Single changes to a minibinder against a Bacillota NlpC/P60 domain-containing protein

The target was an NlpC/P60 domain-containing protein from Bacillota.

Target sequence: MTNKEFIQKLLNTLNYKTVYMWGTFGSPVTKKIIEEKAKQYPSWYTDAMKEFLYKLIDQNYFAFDCVGLIKGILWGWNGDPTKAHGGARYNSNGVPDLSADKLIERCNPTTDFTKIVPGAIVWLRGHVGTYIGDGRVIECTPAWKNGVQITICLNVYPDNRLDKARLWVKHGKLPYVKYKE

Starting binder sequence: MKLILRLSKKSGPLNRYVVESLSGAAEVVEPDPDDPGRIRMEYDVEDVSEEALQLYVELLRKQGYEAEVERVE

Structure prediction before any mutation:
Amino acid sequence: MTNKEFIQKLLNTLNYKTVYMWGTFGSPVTKKIIEEKAKQYPSWYTDAMKEFLYKLIDQNYFAFDCVGLIKGILWGWNGDPTKAHGGARYNSNGVPDLSADKLIERCNPTTDFTKIVPGAIVWLRGHVGTYIGDGRVIECTPAWKNGVQITICLNVYPDNRLDKARLWVKHGKLPYVKYKE
Amino acid sequence: MKLILRLSKKSGPLNRYVVESLSGAAEVVEPDPDDPGRIRMEYDVEDVSEEALQLYVELLRKQGYEAEVERVE
Repeated sequence: MTNKEFIQKLLNTLNYKTVYMWGTFGSPVTKKIIEEKAKQYPSWYTDAMKEFLYKLIDQNYFAFDCVGLIKGILWGWNGDPTKAHGGARYNSNGVPDLSADKLIERCNPTTDFTKIVPGAIVWLRGHVGTYIGDGRVIECTPAWKNGVQITICLNVYPDNRLDKARLWVKHGKLPYVKYKE
Repeated sequence: MKLILRLSKKSGPLNRYVVESLSGAAEVVEPDPDDPGRIRMEYDVEDVSEEALQLYVELLRKQGYEAEVERVE
């Protein structure tokens, strides 16, 4: 898929209710997934976090983490609430299951944000998003409005509004996406 | 070489979302040892644009923050 198509698929997730859940890549929010992930990642799934997430069961939410949004889209996520991962197929399409920090290593990264192009991954230790042009990033984060959201890329647009904004460290092109002018 | 950001609010507590905007790119985030009411963040100059950080500091000052950026070895 091209970077334009990749961005379009990412933007389409904004048409859905989304929430940040550590270790997810597009699952509908169910009691089963909350309990499975809490067993797998007990330090993130505190009692308070589980209590919050239980309120979202059967409310038509989809769960991603930061890199899970990117992998979910590349694995074919389409917002199907009848599928275990919202239509994403784990490890499909030649896209490996990488952490945020391992993914950026595959992107030939740079700290020079004057060279950033739409569809590039933006990264800081333990967190990623996707640059969508015009000084904006789409990311899944528990901050601000929890879930998939558009934020300001401070590296490109140090905007004079205190809207949702983030300072990043590196960016790079995904090897799984065709970057076109 | 490093950039040191010291941040506090003139009145009231720091907005956690402002901290979220800036802290992920920092190598160190801690209470300022010289003034525990401030948060101190250290950035590598090779990782973070000083110009971008300073422009955001000006926005913070307009919103009632005490914010300072210092370049150090």

All structures and effects described here came from computational prediction, and none was measured.

The first variant was G24Y, in helix 1 of the binder, where the glycine only grazed target Leu124. Predicted affinity decreased sharply. The model could not place the variant reliably on the target, so there were no new contacts to read. A glycine this close to the target may leave no room for a ring.

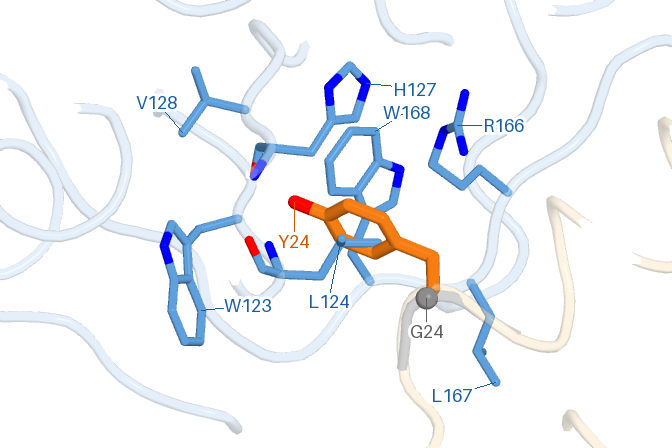
G24Y superimposed on the earlier design's pose near target Leu124, Arg166 and Leu167, with the old side chain in gray, the new one in orange and target residues in blue. Dashes in these pictures mark polar contacts in a single prediction; a bond that most other predictions lack is treated as absent in the text.

E20Q changed a helix 1 glutamate that lay against target Ala143, Trp144 and Arg166 and formed a salt bridge with the arginine. The predicted effect was strongly negative, and the binding mode became uncertain. Glutamine has nearly the same shape but no charge, which suggests that this version of the binder relied on the ion pair.

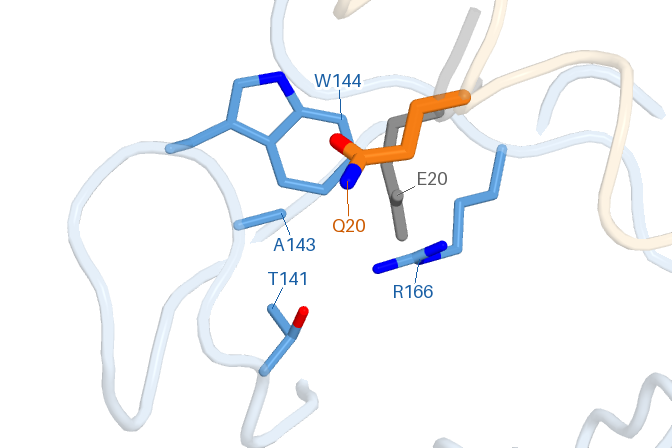
E20Q with target Thr141, Ala143, Trp144 and Arg166.

Next door, S21R replaced a serine that hydrogen-bonded to the backbone of target Ala165, while its own main chain paired with that of target Leu167. Computed binding went far down, leaving no dependable pose. Serine suits such a close approach between backbones, whereas arginine probably could not fit and would have lacked the hydroxyl.

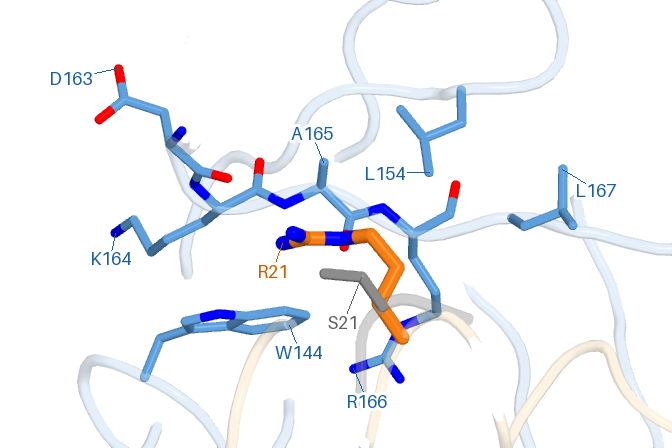
S21R superimposed on the earlier design's pose, with target Trp144, Ala165, Arg166 and Leu167.

In helix 2, L60Y altered a leucine that had only marginal contact with target Leu162. The predicted affinity decreased greatly, and the complex could not be modelled with confidence. So faint a contact hardly explains this, though tyrosine may have disturbed the binder's own packing.

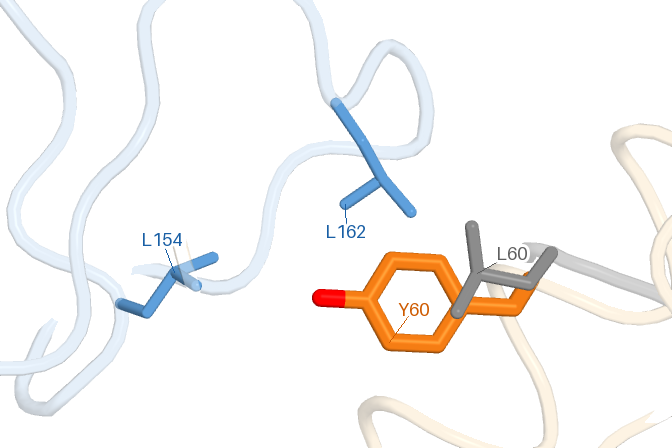
L60Y with target Leu154 and Leu162.

V48A shortened a binder loop residue that rested on target Leu167. Here the predicted effect was negative and large, with no trustworthy placement of the binder. Removing two methyl groups plausibly thinned the hydrophobic cover over Leu167. The starting design remained the parent sequence.

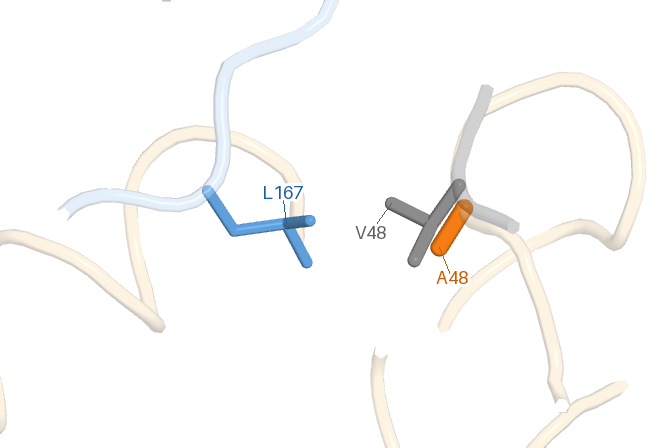
V48A with target Leu167.

A52R changed a helix 2 alanine that just brushed target Pro158. Predicted affinity increased greatly, and this variant became the parent sequence. Arg52 lay along target Asn155 and Pro158 and hydrogen-bonded to the backbone of Leu154 and Asn155. Elsewhere, binder Tyr56 gained a hydrogen bond to the Leu154 backbone and a contact with target Leu167, while binder Gln63 lost touch with target Leu162. Arginine is long and a good donor to carbonyl oxygens, so it probably fastened helix 2 to a loop that alanine could scarcely reach.

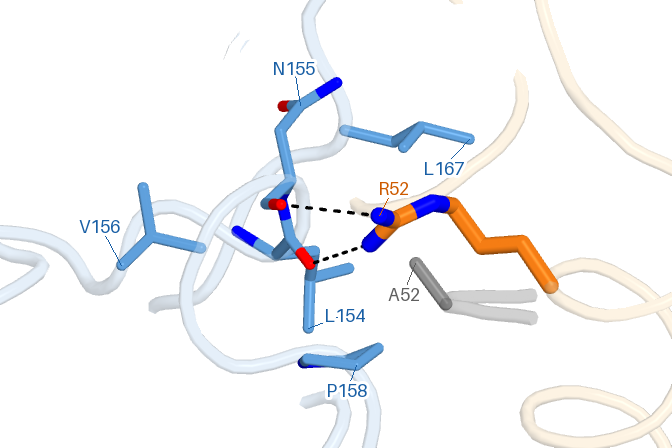
A52R with target Leu154, Asn155 and Pro158.

On this background, E20I put a branched hydrocarbon in place of the glutamate that met target Ala143, Trp144 and Arg166. Computed binding went down steeply, and no convincing pose emerged. As with glutamine, the lost charge was a likely cause in this setting.

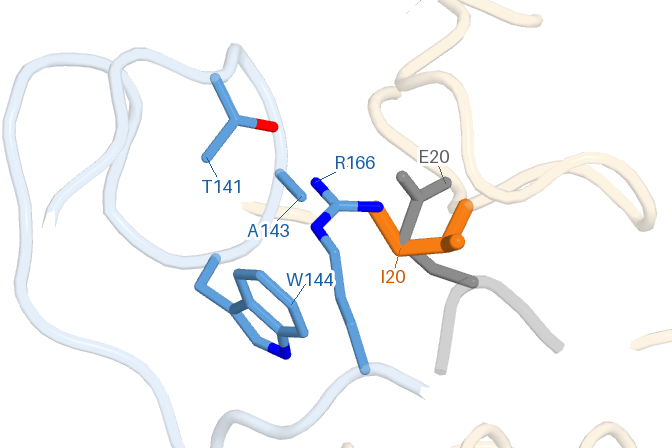
E20I with target Thr141, Ala143, Trp144 and Arg166.

A25V enlarged a helix 1 alanine that sat against target Leu167. The predicted effect was heavily negative, and the model no longer settled on a binding mode. The space beside Leu167 may admit only a methyl group, and valine's branching also suits a helix less well.

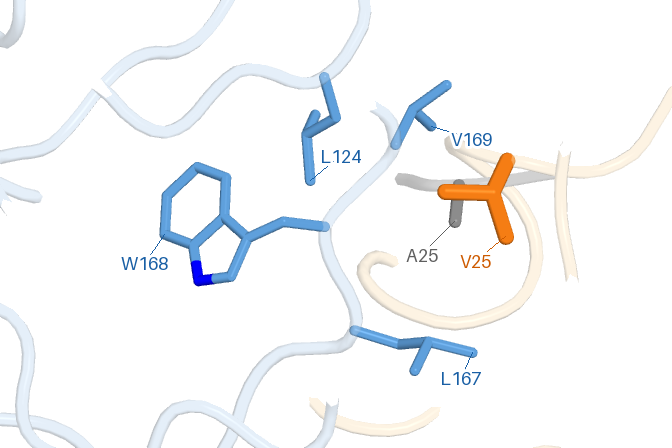
A25V with target Leu124, Leu167, Trp168 and Val169.

G24F returned to the binder glycine at the edge of target Leu124. There was a large decrease in predicted affinity, without a reliable complex to inspect. Phenylalanine lacks tyrosine's hydroxyl, so the bulk of the ring looked like the shared problem.

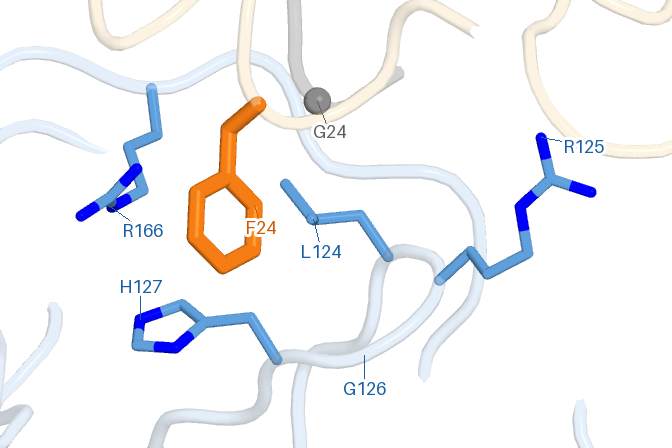
G24F with target Leu124, Arg125 and Arg166.

G24Y was then tried with Arg52 present, again replacing the glycine that skimmed target Leu124. Once more, computed binding went far down and the pose was uncertain. The added hold of helix 2 evidently did not offset the presumed crowding at helix 1.

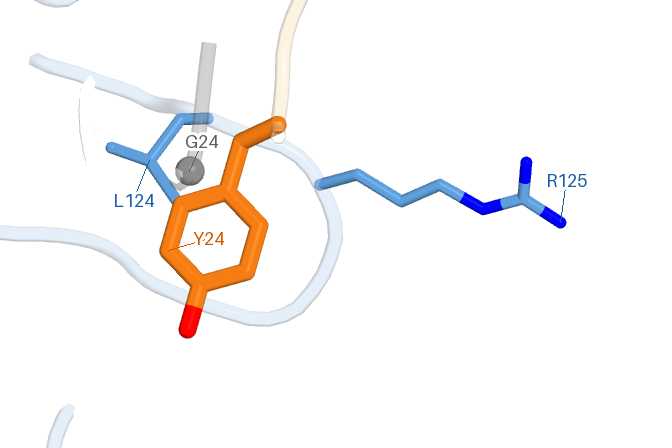
G24Y with target Leu124 and Arg125.

E46R reversed the charge of a binder loop glutamate that made glancing contact with target Thr111. Predicted affinity was essentially unchanged, and the change was not kept. Residue 46 now made a backbone hydrogen bond to Thr111, but a peripheral bond in competition with water may be worth little.

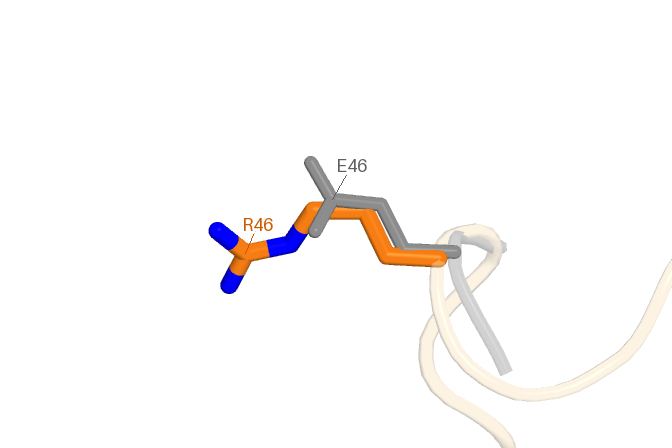
E46R, with no target residue near enough to be drawn.

Y56L replaced the helix 2 tyrosine that touched target Leu154, Pro158 and Leu167 and hydrogen-bonded to the Leu154 backbone. The predicted effect was positive, and the variant, carrying A52R+Y56L, became the parent sequence. Leu56 stayed against Leu154 and Leu167 but gave up the hydrogen bond and Pro158, and binder Leu22 lost its contact with Leu167. These losses do not explain a gain. Possibly a compact aliphatic side chain nested between the target leucines more comfortably than a rigid ring.

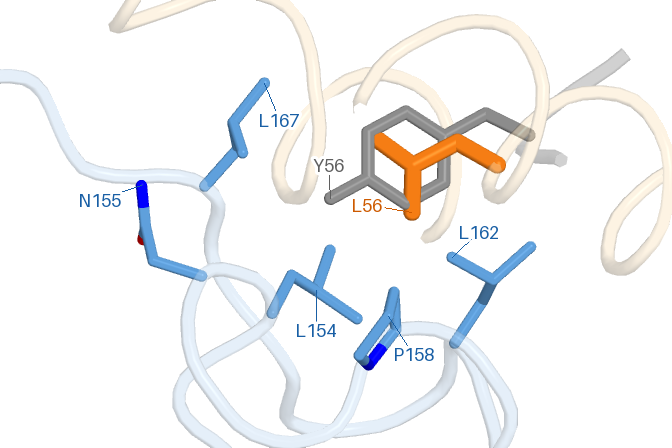
Y56L with target Leu154, Pro158, Leu162 and Leu167.

E20I was tried on the new parent sequence, where the glutamate still lay against target Ala143 and Trp144 and paired with Arg166. This time computed binding stayed about level, and the glutamate was retained. Ile20 kept Ala143 and Trp144 but lost Arg166, while binder Tyr17 picked up Ala143. The two E20I variants differed only at position 56, so Leu56 seems to have made the modelled interface secure enough to do without the salt bridge.

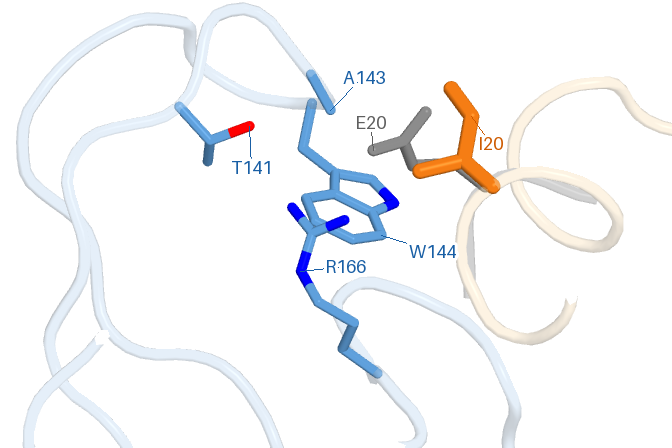
E20I in the Leu56 background, with target Thr141, Ala143, Trp144 and Arg166.

S21P changed the serine that by now hydrogen-bonded to the backbone of target Leu162 and Ala165, besides pairing its main chain with Leu167. Predicted affinity decreased, and the parent sequence stood. Pro21 preserved the main-chain bond and touched target Trp144, Leu162 and Ala165, but the other hydrogen bonds were gone. Binder Val18 also lost target Leu162, and binder Glu20 packed less closely against Arg166. Proline apparently fitted where arginine had not, yet it has no hydroxyl and may have strained the helix.

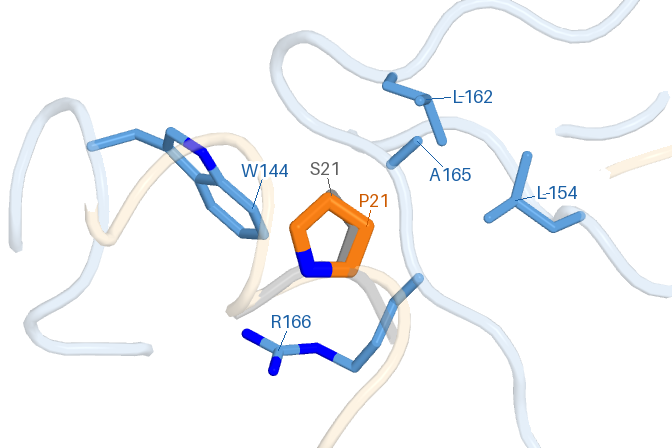
S21P with target Trp144, Leu162, Ala165 and Arg166.

E58A trimmed a helix 2 glutamate that had no consistent contact with the target. The predicted effect was neutral, and the change was not carried forward. Alanine made no steady contact either, as expected for a position outside the interface.

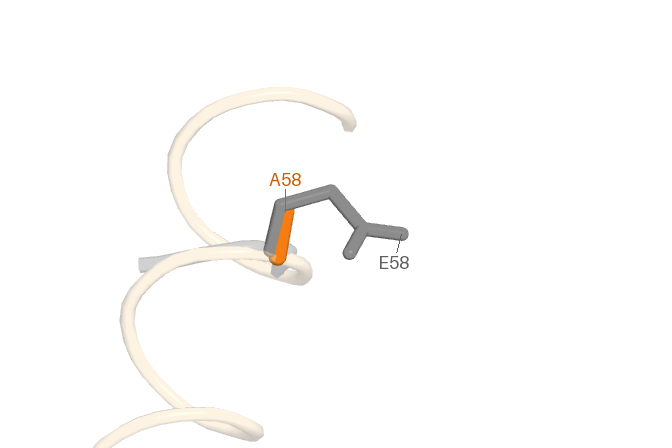
E58A, with no target residue within drawing range.

The best design overall was A52R+Y56L, with a confidently modelled interface and a predicted affinity far above that of the starting binder.

Final binder sequence: MKLILRLSKKSGPLNRYVVESLSGAAEVVEPDPDDPGRIRMEYDVEDVSEERLQLLVELLRKQGYEAEVERVE

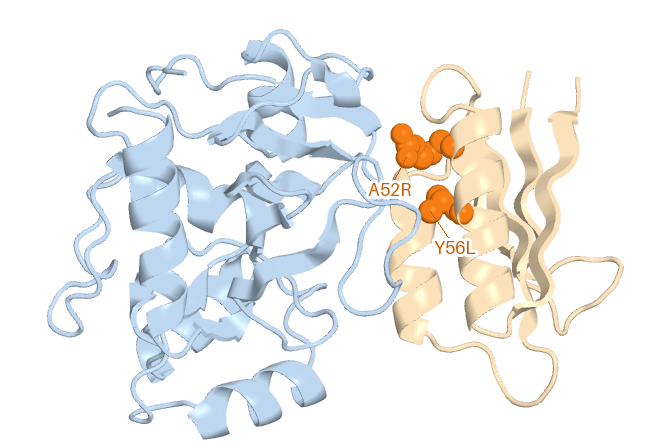
The final complex, with the target in pale blue, the binder in pale orange and the side chains that differ from the start as orange spheres.

The predictions favored a binder that covered the target's leucines with closely fitted nonpolar side chains and hydrogen-bonded to the nearby loop backbone. Binder Ala25, Val48 and Leu56 surrounded target Leu167, with Leu56 also reaching Leu154, while binder Val18, Leu59 and Leu60 covered target Leu162. Binder Tyr17 and Leu55 lay on target Trp144 and Pro158, though neither was varied. The polar anchors were a small hydroxyl side chain at position 21, bonded to the backbone of target Leu162 and Ala165, and a long donor, arginine, at position 52, bonded to that of Asn155. Glutamate at position 20 suited target Arg166, although isoleucine served about as well once Leu56 was present.

The predictions disfavored aromatic rings at binder positions 24, 56 and 60, arginine or proline at 21, enlarging Ala25 to valine and shrinking Val48 to alanine. Most of these were tested in only one background, and position 20 showed how much the background could matter. The changes at positions 46 and 58, at or beyond the rim of the interface, made little computed difference.